The starting design is an antibody Fv modelled against a Crinkler effector N-terminal domain-containing protein from Rhizophagus irregularis.

Target sequence: MPPKKAPIYCLVNGDPENSVFGIKYDKNTTVDELKEIIYTKKKNAFADIDYPDLTLYKVNINLNTDNPQRTALTTPNATIVGDFGGQVLRPMDNIEEKFPTPANGHIHVIVDVPAVPATIGK

Starting design: VH: DVKLVESGGGLVKLGGSLKLSCAASGFTISSKKISWVRQTPEKRLELVAVILPRGGDTYYPDTVKGRFTISRDNAQNTLYLQMSSLKSEDTALYYCARRYIEDYQLKAYWGQGTTLTVSS VL: DVVMTQTPLSLPVSLGDQASISCRSSQSLLNSRGQNNLHWYLQKPGQSPKLLIYKASNRASGVPDRFSGSGSGTDFTLKISRVEAEDLGVYFCSQTYQLPYTFGGGTKLEIK

Predicted structure:
């Protein structure tokens, strides 16, 4: 029996570490399809947007050890590119090609939601 | 220009069925989250159905679950609400509604509504 | 379900008065990203609801600055600094923190 493919573990930007969730995919799954799956799975998080407006970032955040990227998950104003080394995933990108060996116990994708003005200082 | 136009309302007897339509223009309904919201004669607003981008992904509150079905026809850019086993408490003005972010602002659009009256 | 409680149910005013409407939720609407998923709509007579304030304190496009929203968590307030005739109608608060999205019972702003 061939080994099952490990899930891609995702976190919505700003959510706590314990809100990480896994997405199953196949050899043909694109980033666009991953956005749609994430949107449906986390529908309470996305009440105000449509799924194409999500931006997905490739990351490699190790949750098995204490490290600066893991610490940054609870740091105010942490940035996806600067603090997590995130690289934007394009809608046509293939998930298996972008994540050929997803490491166990890591966050692989940060989900970024379009900004609206902050509620403070308006 | 985003527009939502509801139609198909009318007078229906208890236990009857009716199908509402919501014609969309200014955007395509495929891949969008769209809702049906009703306003009762007492003016209360209640969500009655949500359709999500993937086929078959829908949400219904318990008050209508099993009786109402939301669907879409992407080719006609039209949303539907099939209602069955109608009760007097289903009497309401039915809106379709959409929320989305554009230009860093939340936008919300509601149609004009179509009235369902359920009579004994 | 998140229960939304609005007070008062009716708010008679004279033109030029300040008006204040309260909305309370049965649970916090503040998400982990610091956003309050609480919105205000105005429904003028014979019209559908129109978005007025989103995420507790942000004015929707075209909304005059005499409207302001405040509050966080479970307690929210809509204020109108100087009521004009075009402001008359029914105000609803709404939460989008979780399904089913729910609404307050409405506050009718009307002339004394």
């Amino acid at each position: 029996m061939p080994p099952k493919k490990a899930p891609i573990y995702c976190l919505v930007n700003g959510d706590p570490e314990n809100s990480v969730f896994g997405i199953k995919y196949d050899k043909n799954t694109t980033v666009d399809e991953l956005k749609e799956i994430i949107y449906t799975k986390k529908k309470n998080a996305f009440a105000d947007i449509d799924y194409p407006d999500l931006t997905l970032y490739k990351v490699n955040i190790n949750l098995n050890t204490d490290n600066p990227q893991r610490t940054a998950l609870t740091t105010p104003n942490a940035t996806i590119v600067g603090d997590f080394g995130g690289q934007v995933l394009r809608p046509m990108d293939n998930i298996e090609e972008k994540f050929p060996t997803p490491a166990n116990g890591h966050i692989h994708v940060i989900v970024d939601v379009p900004a609206v003005p902050a509620t403070i200082g308006k | 220009d985003v527009k939502l136009v509801e139609s198909g309302g009318g007078l229906v007897k208890l236990g009857g069925s009716l199908k509402l339509s919501c014609a969309a223009s200014g955007f395509t309904i495929s891949s969008k989250k769209i809702s049906w919201v009703r306003q009762t004669p007492e003016k209360r607003l209640e969500l009655v159905a949500v359709i999500l981008p993937r086929g078959g992904d829908t949400y219904y509150p318990d008050t209508v679950k099993g009786r109402f079905t939301i669907s879409r026809d992407n080719a006609q850019n039209t949303l539907y609400l099939q209602m069955s086993s109608l009760k007097s408490e289903d009497t309401a003005l039915y809106y379709c509604a959409r929320r989305y972010i554009e230009d860093y602002q939340l936008k919300a659009y509601w149609g004009q509504g179509t009235t369902l009256t359920v009579s004994s | 379900d998140v229960v939304m409680t609005q007070t008062p149910l009716s708010l008679p005013v004279s033109l030029g008065d300040q008006a204040s409407i309260s909305c309370r939720s049965s649970q916090s609407l503040l998400n982990s990203r610091g956003q309050n998923n609480l919105h205000w709509y105005l429904q003028k007579p014979g019209q559908s609801p129109k978005l007025l304030i989103y995420k507790a304190s942000n004015r929707a496009s075209g909304v005059p600055d005499r409207f302001s929203g405040s509050g966080s968590g479970t307690d929210f307030t809509l204020k109108i600094s100087r009521v004009e005739a075009e402001d008359l109608g029914v105000y609803f608060c709404s939460q989008t923190y979780q399904l089913p999205y729910t609404f307050g019972g409405g506050t009718k702003l009307e002339i004394k």

Residues are numbered sequentially along each chain, with antibody residues marked VH or VL. VH CDR-H2 lies against the target's Glu36, Tyr39 and Thr40, while CDR-H3 meets the target loop bearing Asp48 and Asp50. VL reaches the target's Asp15, Lys43, Asn44 and Val116. All structures and binding effects described here are inferred by computation, not observed. Each mutant is built on, and compared with, the best design so far, called the reference.

The first mutant has tryptophan in place of VL Tyr54, a framework residue resting against the target's Val116. This replacement likely leaves complex formation essentially unaffected. Tryptophan keeps the same contact, suggesting that either ring suffices.

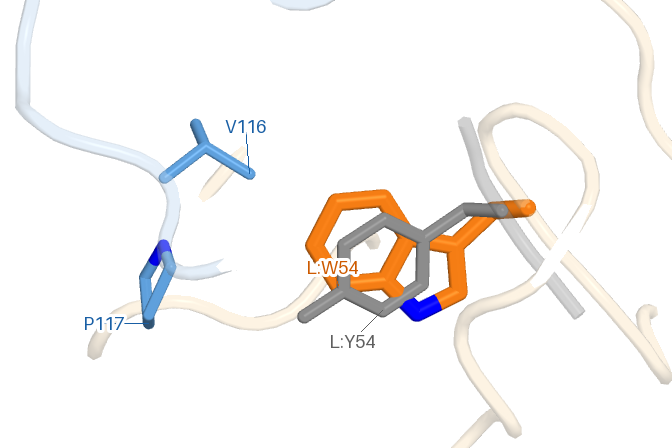
Tryptophan (orange) in place of VL Tyr54 (gray), with the target's Val116 and Pro117 (blue). Dashes in these pictures mark polar contacts in a single prediction; the description keeps to bonds found in a majority of the models.

The next has valine in place of VH Tyr104, which grazes the target's Ala115, Val116 and Pro117 from CDR-H3. The predicted interaction is undermined. Valine grazes the same residues, and VL Arg33 loses contact with the target's Gly14. These small differences do not clearly explain the result.

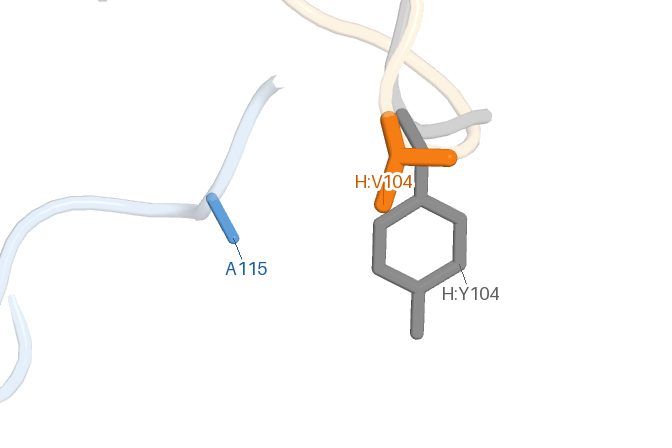
Valine in place of VH Tyr104, with the target's Ala115.

Phenylalanine is then tried in place of VH Arg54, which forms a salt bridge and a backbone hydrogen bond with the target's Glu36. Calculations indicate that this strongly disfavors complex formation. No reliable binding geometry emerges, plausibly because an uncharged ring cannot pair with the acidic helix.

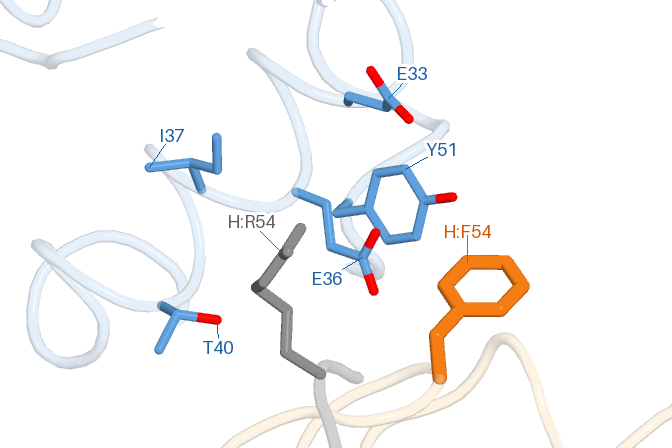
Phenylalanine in place of VH Arg54, laid onto the earlier pose, with the target's Glu33, Glu36 and Tyr51.

In CDR-L3, asparagine is put in place of VL Leu99, which leans on the target's Lys43 and hydrogen-bonds through its backbone to Asn44. The replacement likely disfavors complex formation severely. The complex can no longer be modelled with confidence; a small polar side chain may cover the lysine's hydrocarbon stem poorly.

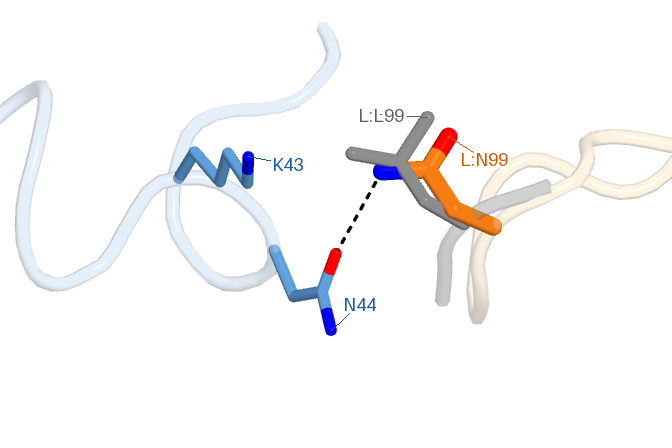
Asparagine in place of VL Leu99, with the target's Lys43 and Asn44.

Another mutant has asparagine in place of VH Pro53, which sits against the target's Glu36, Tyr39 and Tyr51. With this replacement the predicted interaction is reinforced, and the mutant becomes the reference. Asparagine gives up Tyr39 but hydrogen-bonds to the target's Thr40. VH Leu52 takes over the Tyr39 contact, and VH Arg54 gains a salt bridge to the target's Asp32 and a hydrogen bond to Tyr51. Removing proline's constraint may let the loop fit more closely.

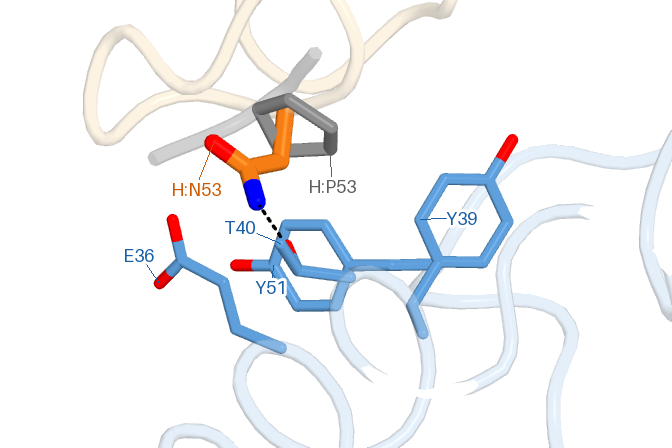
Asparagine in place of VH Pro53, with the target's Glu36, Tyr39, Thr40 and Tyr51.

Lysine is tested in place of VL Arg33, a CDR-L1 residue brushing the target's Asn13, Gly14 and Val113. Calculations indicate a roughly neutral effect on complex formation. Lysine skims the target's Asn13, Asp112 and Val113, and probably matters little because it preserves the charge at a peripheral site.

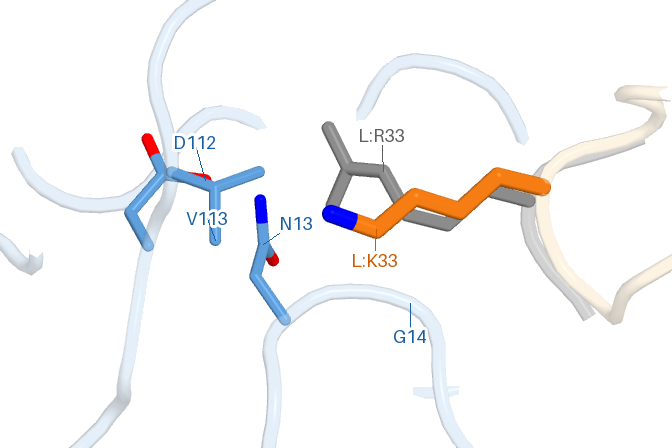
Lysine in place of VL Arg33, with the target's Asn13, Gly14, Asp112 and Val113.

Next comes aspartate in place of VH Leu106, which lies against the target's Asp48. This likely disfavors complex formation greatly. The model finds no dependable arrangement, consistent with repulsion between neighboring carboxylates and the loss of a nonpolar contact.

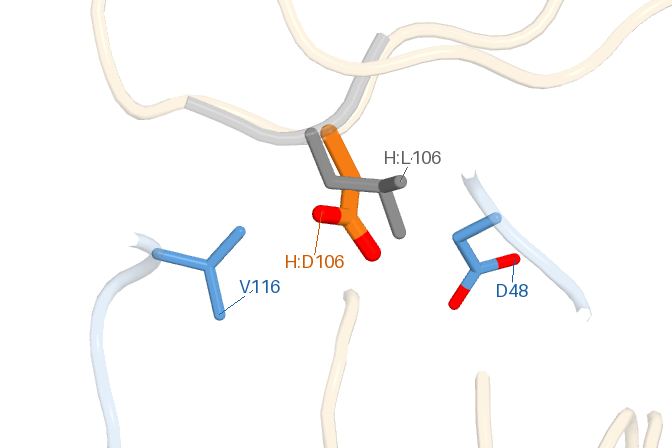
Aspartate in place of VH Leu106, with the target's Asp48 and Val116.

A double mutant has glycine in place of VH Ser31, which contacts the target's Tyr51 and Pro52, and phenylalanine in place of VL Tyr101, which contacts the target's Ala47. The modelled interaction is undermined. Phenylalanine retains its partner, whereas glycine makes only glancing contact. Lost packing may outweigh new hydrogen bonds from VH Lys33 and Arg54, though neither replacement is tested alone.

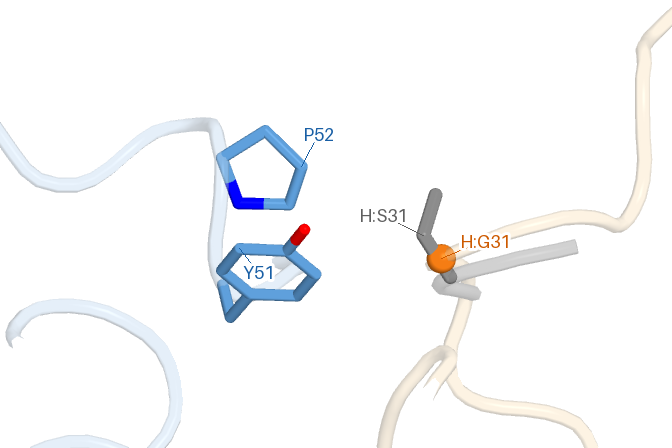
Glycine in place of VH Ser31, with the target's Tyr51 and Pro52.

Arginine is then put in place of VH Gly55, whose backbone hydrogen-bonds to the target's Glu36. Calculations indicate that this favors complex formation, making the mutant the reference. Arginine keeps that bond and lies along the target's Glu36 and Ile37. The backbone of VH Arg54 also bonds to Glu36, and VH Asp57 no longer crowds that like charge. Added packing and positive charge probably suit the acidic helix.

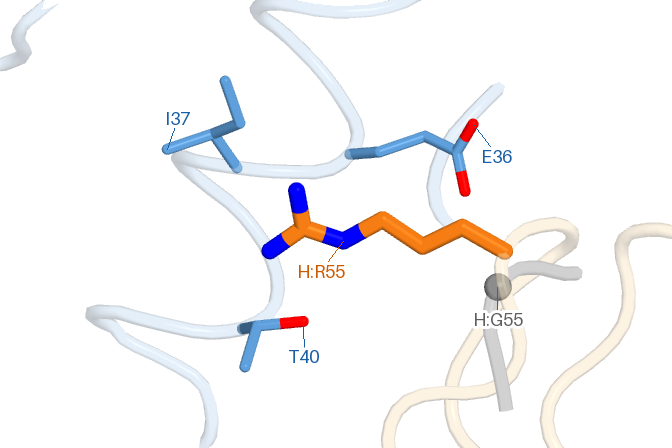
Arginine in place of VH Gly55, with the target's Glu36, Ile37 and Thr40.

The following mutant combines leucine in place of VH Arg99, salt-bridged to the target's Asp48, with tryptophan in place of VL Ser57, which has no lasting target contact. Together they likely leave complex formation little affected. The salt bridge disappears, but tryptophan meets the target's Thr119, Ile120 and Gly121, and VH Tyr100 engages the target's Ile49, Asp50 and Asp53. With two other packing contacts lost, gains and losses may cancel.

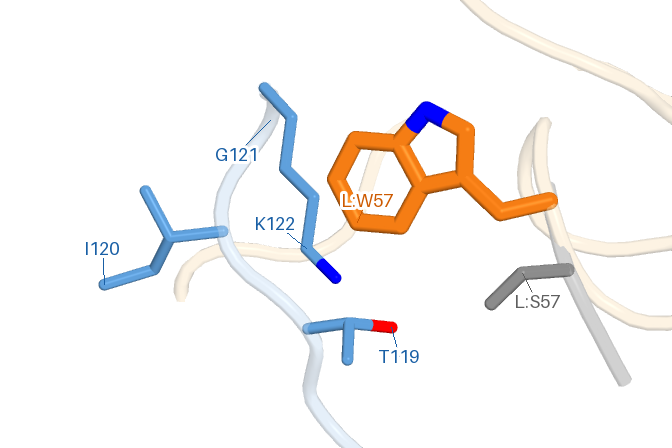
Tryptophan in place of VL Ser57, with the target's Thr119, Ile120 and Gly121.

Threonine is tried in place of VH Ser31, beside the target's Tyr51 and Pro52. The predicted interaction is largely undisturbed. Both contacts persist, although VH Lys33 stops packing against the target's Ala47. Either small hydroxyl-bearing side chain seems adequate.

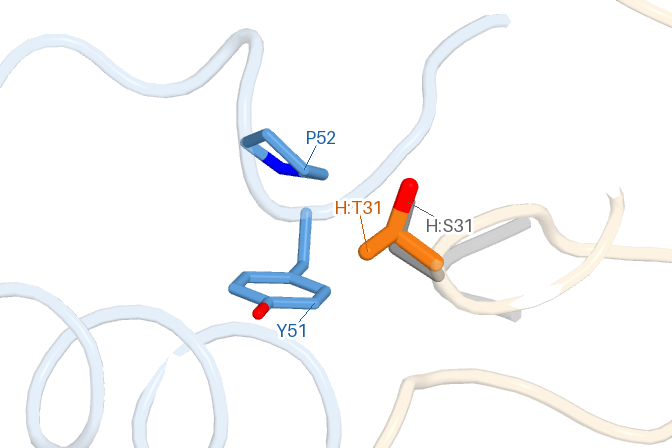
Threonine in place of VH Ser31, with the target's Tyr51 and Pro52.

Another pairing has phenylalanine in place of VH Asp57, hydrogen-bonded to the target's Thr40, and isoleucine in place of VL Lys55, salt-bridged to the target's Asp48. Calculations indicate that the pair disfavors complex formation. Phenylalanine still touches Thr40 and isoleucine meets the target's Val116, but both polar links vanish, as does the contact of VH Arg55 with the target's Ile37. Either replacement could contribute.

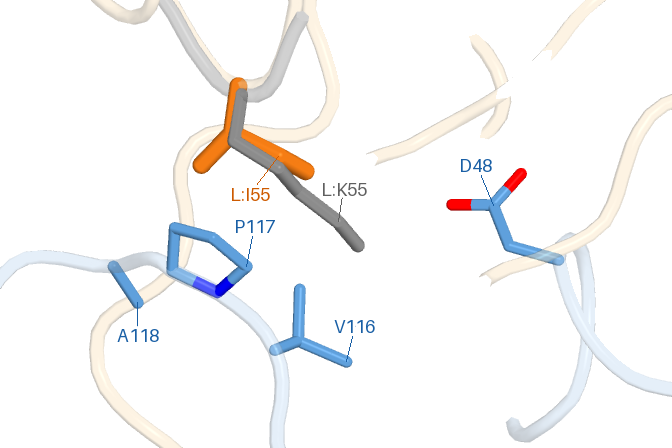
Isoleucine in place of VL Lys55, with the target's Asp48 and Val116.

A single mutant has lysine in place of VH Asp57, the hydrogen-bonding partner of the target's Thr40. This likely disfavors complex formation. Like phenylalanine, lysine touches Thr40 without bonding, and VH Arg55 again leaves the target's Ile37. A short hydrogen-bond acceptor appears more useful here than extra positive charge.

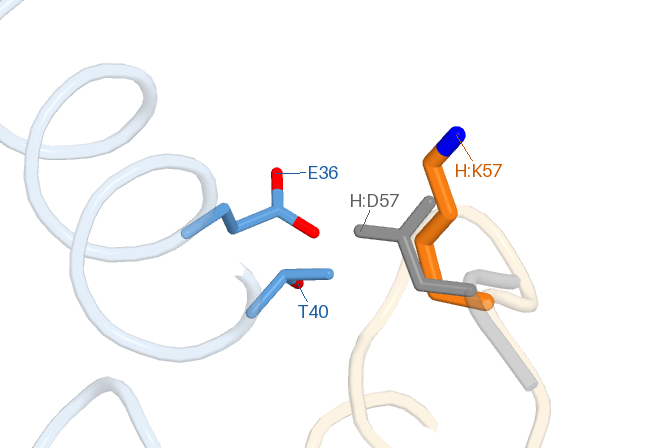
Lysine in place of VH Asp57, with the target's Glu36 and Thr40.

In CDR-L3, isoleucine in place of VL Tyr97, which skims the target's Asn44, accompanies tyrosine in place of VL Leu99, which meets Lys43 and Asn44. The computed interaction is reinforced, and this mutant becomes the reference. Both positions keep their contacts. VH Tyr59 now reaches the target's Lys43, while VL Gln35 and Lys55 hydrogen-bond to the target's Val116 and Thr119, respectively, although some packing is lost elsewhere. A broader repositioning may be responsible, and neither replacement can be credited alone.

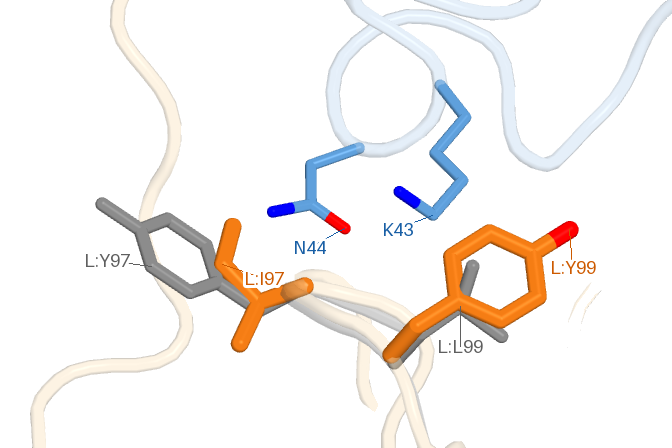
Tyrosine in place of VL Leu99 and isoleucine in place of VL Tyr97, with the target's Lys43 and Asn44.

Valine in place of VH Ile101, which contacts the target's Asp48 and Val116, is combined with isoleucine in place of VL Gly34, which brushes the target's Thr119. Calculations indicate that the pair is about neutral toward complex formation. Valine preserves both contacts and a main-chain hydrogen bond to Asp48, while isoleucine finds no stable partner, which may explain why little changes.

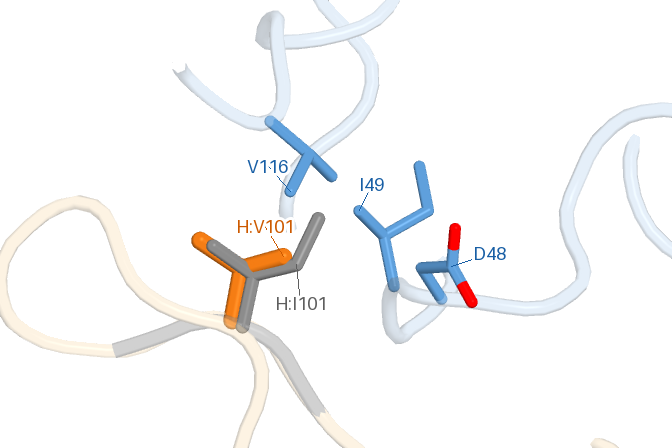
Valine in place of VH Ile101, with the target's Asp48, Ile49 and Val116.

The best design overall carries VH Asn53 and Arg55 with VL Ile97 and Tyr99. Its interface is modelled confidently, and it is predicted to bind far better than the starting design.

Final design: VH: DVKLVESGGGLVKLGGSLKLSCAASGFTISSKKISWVRQTPEKRLELVAVILNRRGDTYYPDTVKGRFTISRDNAQNTLYLQMSSLKSEDTALYYCARRYIEDYQLKAYWGQGTTLTVSS VL: DVVMTQTPLSLPVSLGDQASISCRSSQSLLNSRGQNNLHWYLQKPGQSPKLLIYKASNRASGVPDRFSGSGSGTDFTLKISRVEAEDLGVYFCSQTIQYPYTFGGGTKLEIK

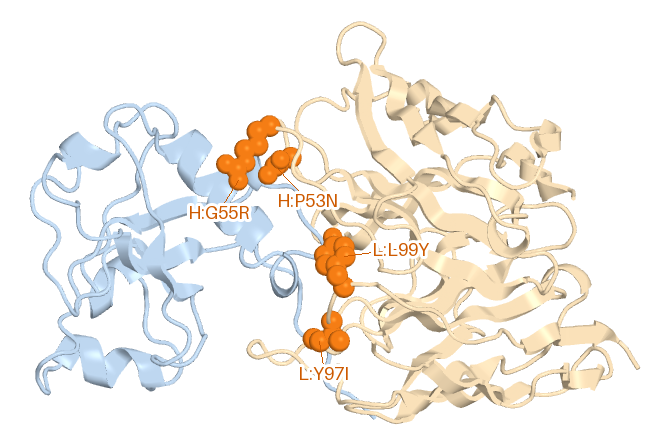
The final complex, with the target pale blue, the binder pale orange and side chains differing from the start as orange spheres.

Against this target, the predictions favor arginines at VH 54 and 55 along the acidic helix, with VH Asn53 and Asp57 hydrogen-bonding to the target's Thr40. Around the target's Asp48 and Asp50, the favored design keeps basic partners, VH Arg98, VH Arg99 and VL Lys55, although Arg99 is dispensable in one combination. Nonpolar side chains at VH 101 and 106 flank that loop, and leucine or tyrosine at VL 99 covers the target's Lys43. The predictions argue against an acid at VH 106, a small polar residue at VL 99, trading VH Arg54 for an uncharged ring, shrinking VH Tyr104, or sacrificing the hydrogen bond of VH Asp57.